The target is glycine cleavage system protein H from Enterococcus: MKKIVFKETEHFWILFNGKEYVVGLTKLSQQALKTATHLELPKELQAFQQGEPLIECNFNQTVSKFVSPLTGVISSINEKINQDMQVLHTEDELDAWVLAFKDVEQDEFIAL

The starting binder is a nanobody: EVQLVESGGGLVQAGGSLRLSCVASGIINEEHPMAWYRQPPGNERDWVATIWNKRKMYADSVKGRFTVSRDNAKNTLYLQMNSLEPEDTATYYCWDQDNEIWGQGTLVTVSS

The two are predicted to dock like this:
């Protein structure tokens, strides 16, 4: 049986589906990104430690970064974001996912 | 200790509607993730919908047809099922993520 476990940090919601940890932006983060011009996303198979810069957000005059909520390896990227950033602002949060991790340090996810 | 009791299942013709209820014996709140799952005959239990805070997430197979909601005053989680299809036939369970507790299930049969 695949249990879908949801957790939320200040900037991310995280959905565990038994294999992958799907990550999307909270409404707070979505509001902050309404004026963003570009998101720099990681590549598949890139590894991260919790707290490392994960996503770079470009605005007209400034750059901000979201740090990784998890230690793990990128398993997939929402390719629709490269085509249209408006997908980040949909009401269906699963359609607004950004990336997914595999090989996650599970104790970190449990502690969120 | 929290116990969950589902009700509202039954036999319905395709295209019909049902509303399922899940009554909790303990206190639930908007910050607790609560979910509906279903188990079709001879298959694994599959995720249907999750609600926590004001966030609602749905499996692709039910988007636009099912609505999850909760009434905290009644300690009750609801699943409104519209435009039912024979493939929606299953035993429906509610699940409390934080307490890791399942209800006993309520059977929904959708006839063609």
């Amino acid at each position: 049986m695949k249990k879908i476990v949801f957790k939320e940090t200040e900037h991310f919601w995280i959905l565990f589906n038994g294999k992958e940890y799907v990550v999307g932006l909270t409404k707070l983060s979505q509001q902050a990104l309404k004026t963003a011009t570009h998101l720099e996303l990681p590549k598949e198979l890139q590894a991260f430690q919790q707290g490392e810069p994960l996503i770079e957000c470009n605005f007209n005059q400034t750059v901000s970064k979201f740090v990784s909520p998890l230690t793990g390896v990128i398993s997939s990227i929402n390719e629709k974001i490269n085509q249209d950033m408006q997908v980040l602002h949909t009401e269906d949060e699963l359609d607004a996912w950004v990336l997914a991790f595999k090989d996650v340090e599970q104790d970190e996810f449990i502690a969120l | 200790e929290v116990q969950l009791v589902e009700s509202g299942g039954g036999l319905v013709q395709a295209g019909g509607s049902l509303r399922l209820s899940c009554v909790a014996s303990g206190i639930i709140n908007e910050e607790h993730p609560m979910a509906w799952y279903r188990q079709p005959p001879g298959n694994e239990r599959d995720w249907v919908a999750t609600i926590w805070n004001k966030r609602k997430m749905y499996a692709d197979s039910v988007k636009g047809r099912f609505t999850v909601s909760r009434d905290n005053a009644k300690n009750t989680l609801y699943l409104q099922m519209n435009s039912l299809e024979p493939e929606d036939t299953a035993t429906y369970y509610c699940w409390d993520q934080d307490n890791e507790i399942w209800g006993q299930g309520t059977l929904v049969t959708v006839s063609s």

Numbering is sequential along each chain and follows no antibody scheme. The target site combines an N-terminal loop (Lys2 to Val5), a strand surface (Phe6, Glu8, Trp13, Leu15), loop residue Asn17, and helical Glu93 and Leu94. The nanobody starts with CDR2 against the strands and helix, and CDR3 along the N-terminal loop.

All structures and binding effects here are computed rather than measured, and could be mistaken. Each round mutates the current lead, the best nanobody so far.

## Round 1

Q: Do Pro33 to Lys, Arg55 to Asp and Met57 to Ala hold the target more firmly than the starting design does?

A: No, less firmly, by prediction. No reliable pose emerges, but Asp plausibly repels target Glu8 and Glu93, Arg55's salt-bridge partners, while Ala offers little to the target rings Met57 covered.

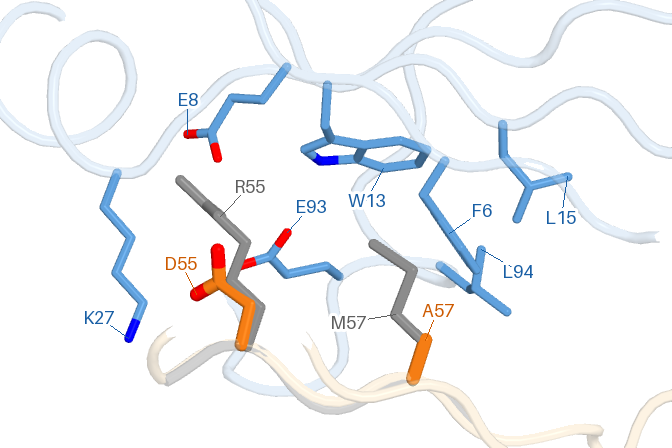
Arg55 to Asp and Met57 to Ala overlaid on the earlier pose, with old side chains gray, new ones orange, and target residues including Phe6, Glu8 and Glu93 blue. These views use one predicted model apiece and draw its polar contacts as dashes; the discussion ignores those that don't recur across predictions.

## Round 2

Q: How do Arg55 to Ser, Tyr58 to Thr and Trp95 to Tyr change binding?

A: They erode predicted binding. The pose is uncertain, but Ser cannot replace Arg55's salt bridges, and shrinking Trp95 may loosen its contact with target Lys3.

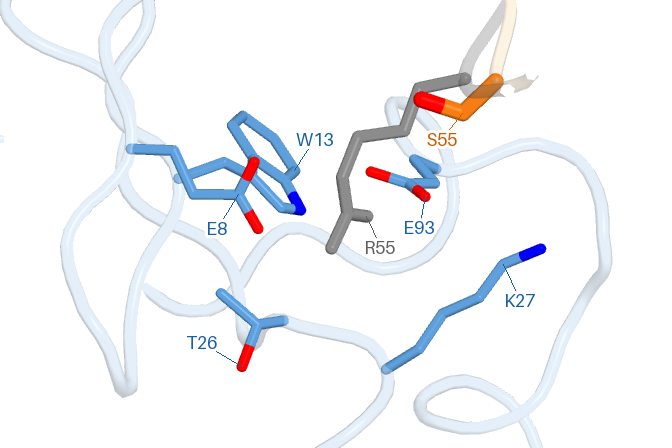
Arg55 to Ser overlaid on the earlier pose, near target Glu8 and Glu93.

## Round 3

Q: Does combining Asn53 to Pro, Arg55 to Asn and Gln97 to Tyr outperform the current lead?

A: No, it is predicted to underperform, with no dependable pose. Losing Arg55's charge may hurt, as may disturbing Gln97's hydrogen bond to the backbone of target Phe6.

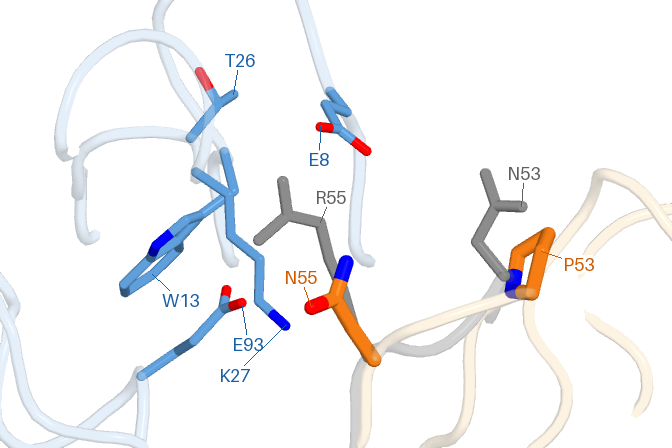
Arg55 to Asn and Asn53 to Pro overlaid on the earlier pose, with target Glu8 and Glu93.

## Round 4

Q: Are Trp52 to Ile, Arg55 to Asn and Gln97 to Tyr beneficial, detrimental or neutral?

A: Detrimental, as modelled. The new contacts are unresolved, but besides repeating the previous substitutions at 55 and 97, this removes the ring lying against target Phe6 and Glu8.

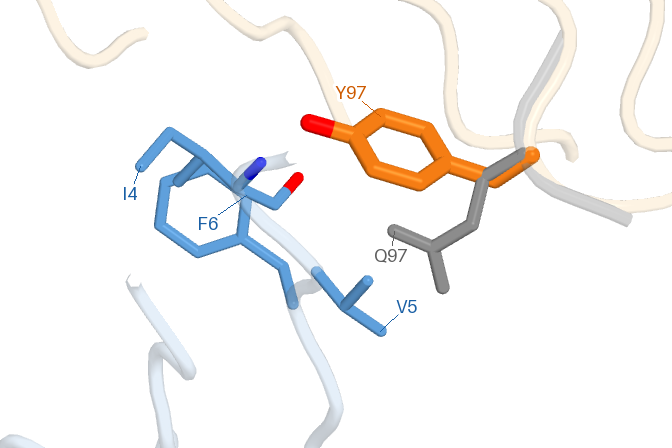
Gln97 to Tyr overlaid on the earlier pose, beside target Ile4, Val5 and Phe6.

## Round 5

Q: Do Trp52 to Phe, Arg55 to Asn and Gln97 to Tyr affect binding?

A: They seem to: predicted binding weakens, and the placement is doubtful. Keeping position 52 aromatic does not rescue the Asn55 and Tyr97 combination.

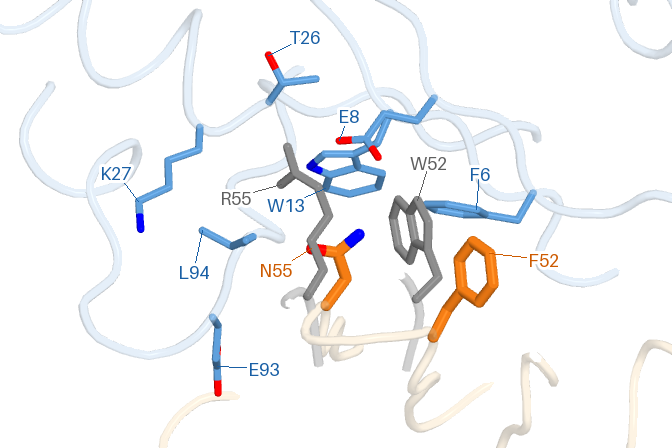
Arg55 to Asn and Trp52 to Phe, with target Phe6, Glu8 and Glu93.

## Round 6

Q: Is the target held more firmly with Lys54 to Ser, Arg55 to Asn and Gln97 to Tyr?

A: No, less firmly in the model, with no trustworthy pose. Lys54 had no stable target contact, so suspicion falls on the recurring Asn55 and Tyr97, though neither is tested alone. The starting design remains the lead.

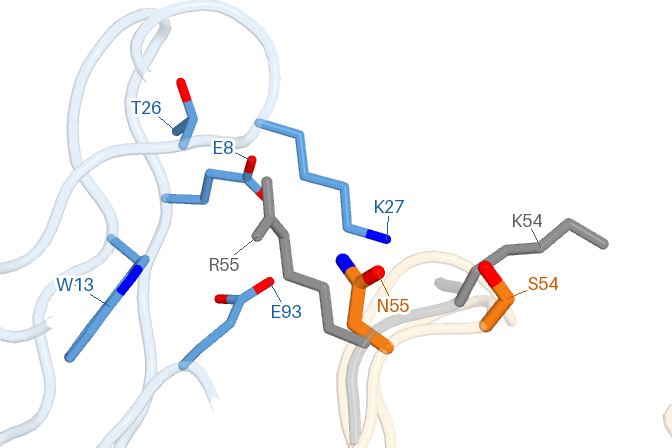
Arg55 to Asn and Lys54 to Ser overlaid on the earlier pose, with target Glu8 and Glu93.

## Round 7

Q: What do Trp52 to Tyr, Met57 to Phe and Glu100 to Gln do to binding?

A: They boost predicted binding greatly, and all three carry forward. Tyr52 keeps the contacts with target Phe6 and Glu8. Phe57 retains target Phe6, Trp13 and Glu93 and trades Leu94 for Leu15; its ring probably suits this largely hydrophobic patch. Where Glu100 had no lasting contact, Gln100 lies against target Lys2 and Lys3 and hydrogen-bonds to the latter's backbone.

Elsewhere, binder Pro33 settles against target Phe6, and binder Trp47 moves from target Ile4 to Leu15 and Asn17. Binder Tyr37 loses its hydrogen bond to target Ile4, and binder Arg45 leaves target Met1. No single mutation can claim the gain.

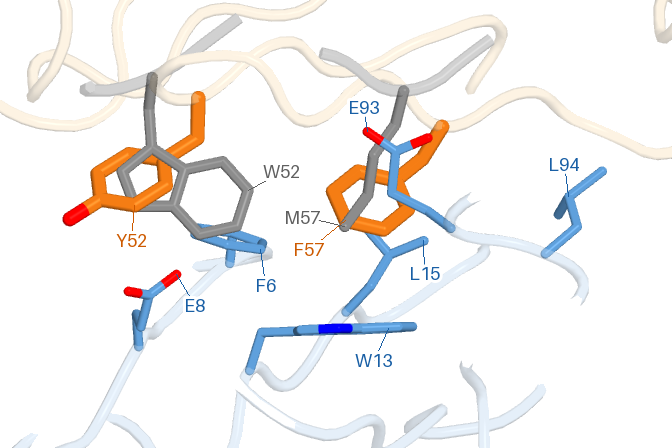
Met57 to Phe and Trp52 to Tyr, with target Phe6, Glu8, Trp13 and Leu15.

## Round 8

Q: Does a variant with Glu30 to Pro, Lys54 to Glu and Arg55 to Lys outperform the current lead?

A: No, they are predicted to perform alike, so the lead stays. Positions 30 and 54 remain off the interface. Lys55 pairs with target Asp95 instead of Glu8, while binder Tyr52 gains a hydrogen bond to Glu8, perhaps compensating.

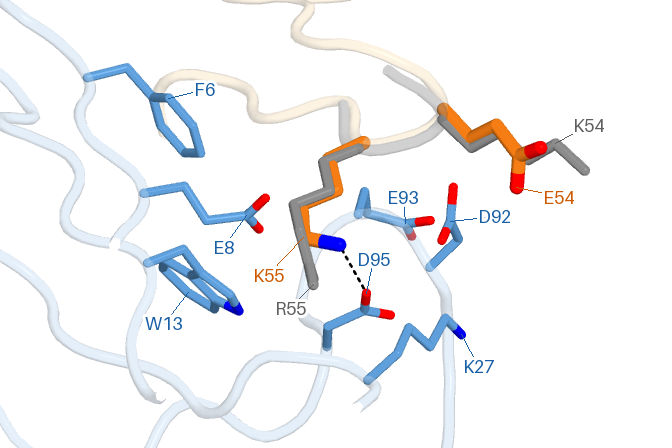
Arg55 to Lys and Lys54 to Glu, with target Glu8, Glu93 and Asp95.

## Round 9

Q: Which label fits Tyr52 to Leu, Phe57 to Gly and Gln100 to Gly: beneficial, detrimental or neutral?

A: Strongly detrimental, by prediction. No clear pose forms, but stripping away the rings likely leaves target Phe6 and Trp13 poorly covered, and Gly100 offers no side chain to target Lys2 and Lys3.

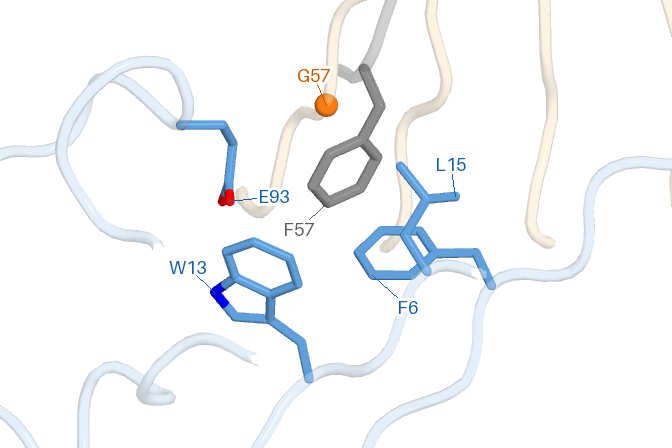
Phe57 to Gly, with target Phe6, Trp13, Leu15 and Glu93.

## Round 10

Q: Is binding affected by Pro33 to Arg, Arg55 to Gln and Phe57 to Leu?

A: Apparently: computed binding weakens sharply, and the geometry is uncertain. Gln cannot keep the salt bridge to target Glu8, Arg33 may crowd target Phe6, and Leu57 may fill the hydrophobic patch less well.

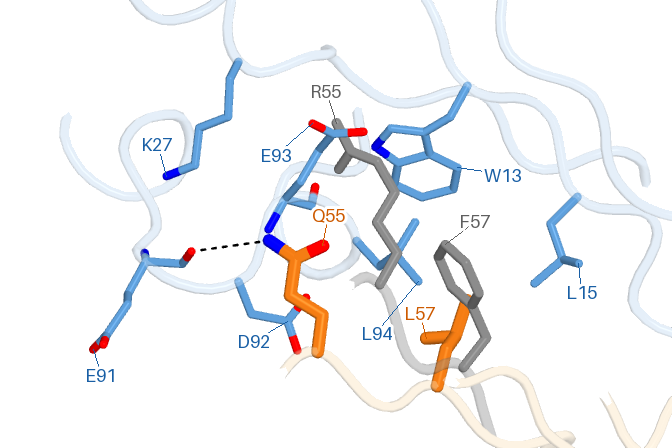
Arg55 to Gln and Phe57 to Leu, with target Trp13, Leu15 and Glu93.

## Round 11

Q: Do Tyr52 to Asp, Lys54 to Gly and Phe57 to Tyr give a firmer grip than the current lead's?

A: No, a far looser predicted grip, without a credible pose. Asp52 would put negative charge where a ring met target Glu8, and Tyr57's hydroxyl may be costly to bury.

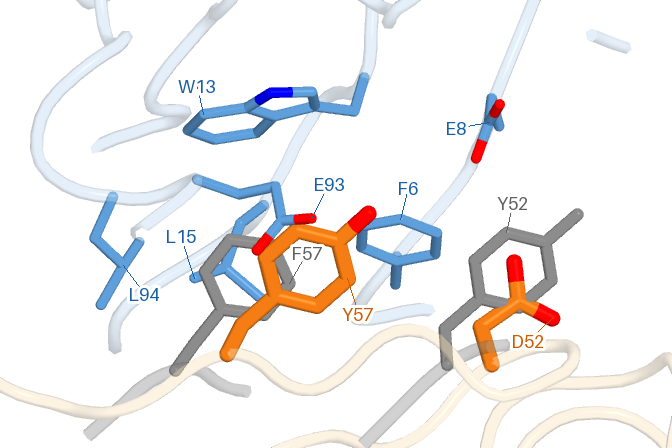
Phe57 to Tyr and Tyr52 to Asp, with target Phe6, Glu8 and Trp13.

## Round 12

Q: How does binding respond to Pro33 to Met, Tyr52 to Gln and Arg55 to Lys?

A: It erodes severely in the model, and the pose is unsettled. Lys55 was tolerated in round 8, so the likelier cause is replacing Pro33 or Tyr52, both of which rest against target Phe6.

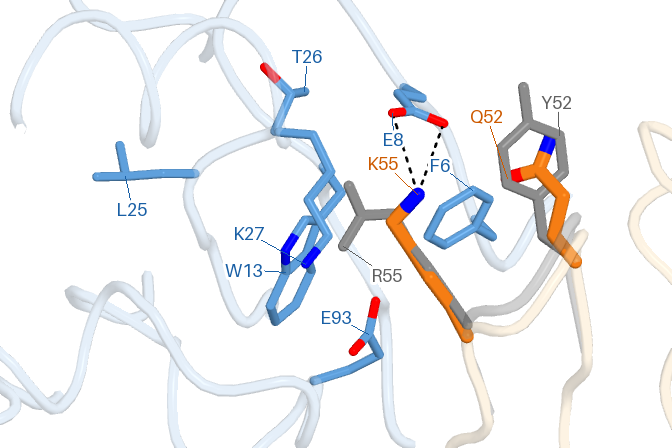
Arg55 to Lys and Tyr52 to Gln, with target Phe6, Glu8 and Glu93.

## Round 13

Q: Do Thr50 to Arg, Lys54 to Asn and Arg55 to Tyr together outperform the current lead?

A: No, they are predicted to underperform badly. The new contacts are unknown, but Arg may be too large and charged for Thr50's place against target Leu15, and Tyr55 cannot form a salt bridge with target Glu8.

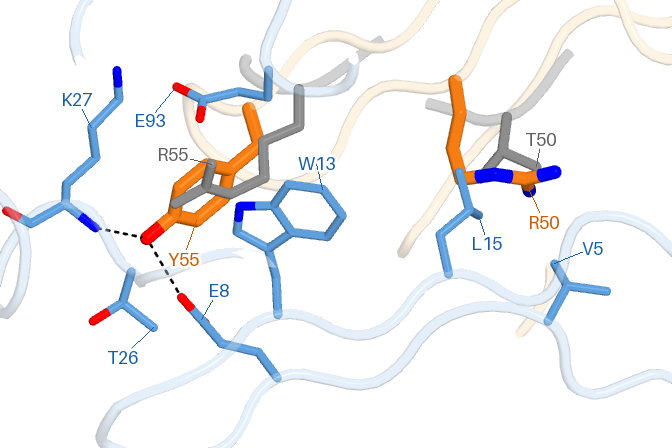
Arg55 to Tyr and Thr50 to Arg, with target Glu8, Trp13 and Leu15.

## Round 14

Q: Beneficial, detrimental or neutral: Thr50 to Phe, Phe57 to Leu and Gln97 to Val?

A: Highly detrimental, as computed, with no reliable placement. Phe50 may crowd target Leu15, Leu57 gives up a ring, and Val97 may disrupt Gln97's hydrogen bonds to the backbone of target Val5 and Phe6.

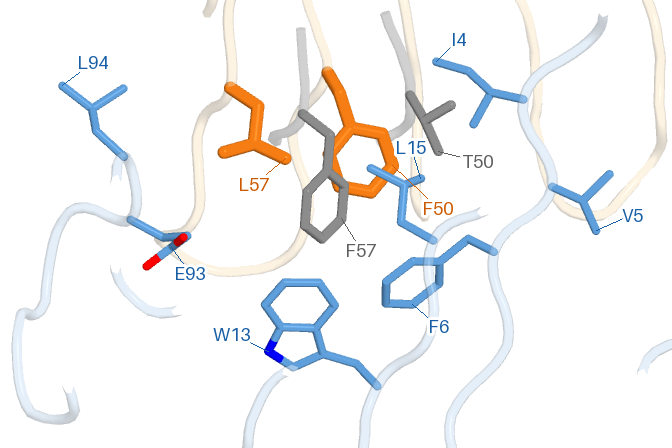
Phe57 to Leu and Thr50 to Phe, with target Phe6, Trp13 and Leu15.

## Round 15

Q: Do Asn29 to Asp, His32 to Asn and Arg55 to Lys influence binding?

A: They seem to: predicted binding improves greatly, and all three enter the lead. Lys55 reproduces arginine's salt bridge to target Glu8 and its contacts with target Trp13 and Glu93. Positions 29 and 32 stay off the interface, while binder Trp95 gains contact with target Val5. The contacts do not explain so large a gain.

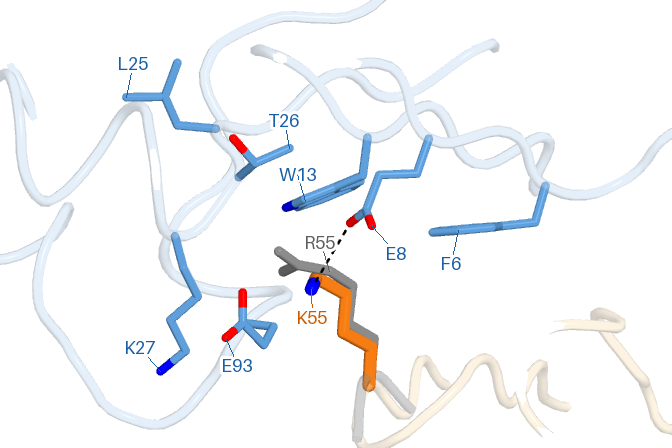
Arg55 to Lys, with target Glu8, Trp13 and Glu93.

## Round 16

Q: Do Trp95 to Phe, Gln97 to Pro and Gln100 to Ser leave the target more firmly bound?

A: No, far less firmly, by prediction. The pose is unclear, but all three original residues line the target's N-terminal loop. Smaller side chains probably cover it less well, and proline cannot donate a hydrogen bond.

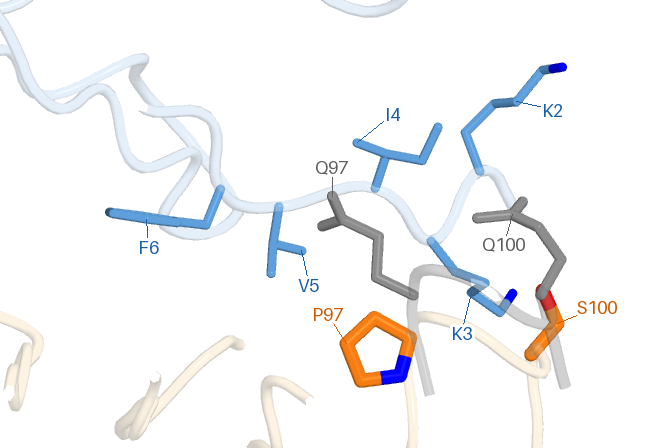
Gln97 to Pro and Gln100 to Ser, with target Lys2 through Phe6.

## Round 17

Q: Does the variant with Tyr52 to Trp, Trp95 to Leu and Gln97 to Leu outperform the current lead?

A: No, its modelled binding is much worse. The pose shifts: Trp52 meets target Val5 and Phe6 but lacks Tyr52's hydrogen bond to target Glu8. Leu95 loses target Lys3 and Val5, and Leu97 only grazes the target, with the backbone hydrogen bonds gone. Binder Pro33, Tyr37 and Thr50 also lose their former partners, suggesting that CDR3 helps hold the whole interface in register.

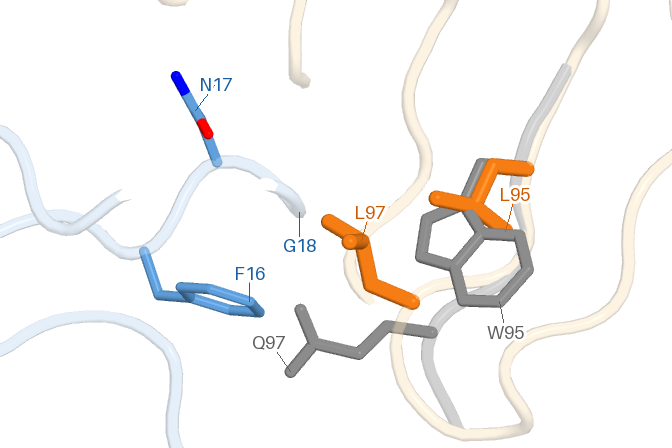
Gln97 to Leu and Trp95 to Leu, with the old binder overlaid on the new pose, near target Phe16, Asn17 and Gly18.

## What this target wants

The best design comes from round 15 and is predicted to bind far better than the start, with a confidently modelled interface. It carries Asn29 to Asp, His32 to Asn, Trp52 to Tyr, Arg55 to Lys, Met57 to Phe and Glu100 to Gln.

Its sequence is: EVQLVESGGGLVQAGGSLRLSCVASGIIDEENPMAWYRQPPGNERDWVATIYNKKKFYADSVKGRFTVSRDNAKNTLYLQMNSLEPEDTATYYCWDQDNQIWGQGTLVTVSS

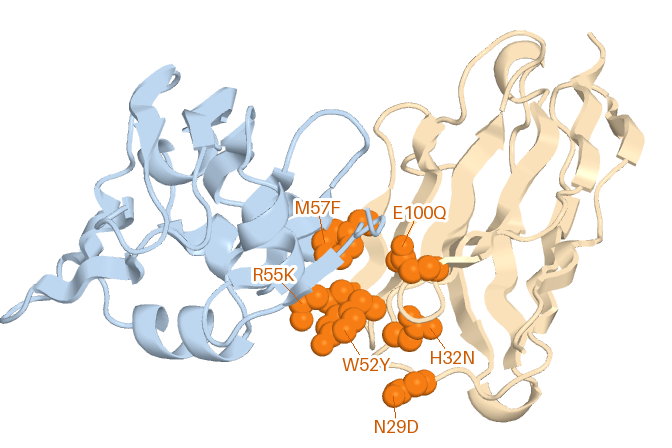
The final complex, with the target pale blue, the binder pale orange and side chains that differ from the start as orange spheres.

Because mutations always come in groups, preferences at single positions are inferences. In CDR2, the predictions favor Phe57 over target Phe6, Trp13 and Leu15, and Tyr52 for both covering target Phe6 and hydrogen-bonding to target Glu8. They also favor a positive charge, Lys or Arg, at binder position 55 beside target Glu8 and Glu93.

Along the target's N-terminal loop, they favor the binder's broad Trp95 for packing, with Gln97 and Gln100 bonding to the target backbone. The binder's compact Pro33 and Thr50 and its framework Tyr37, Trp47 and Trp102 complete the interface. The predictions argue against neutral or acidic residues at 55, bulky ones at 33 or 50, loss of the rings at 52 and 57, and replacing Gln97.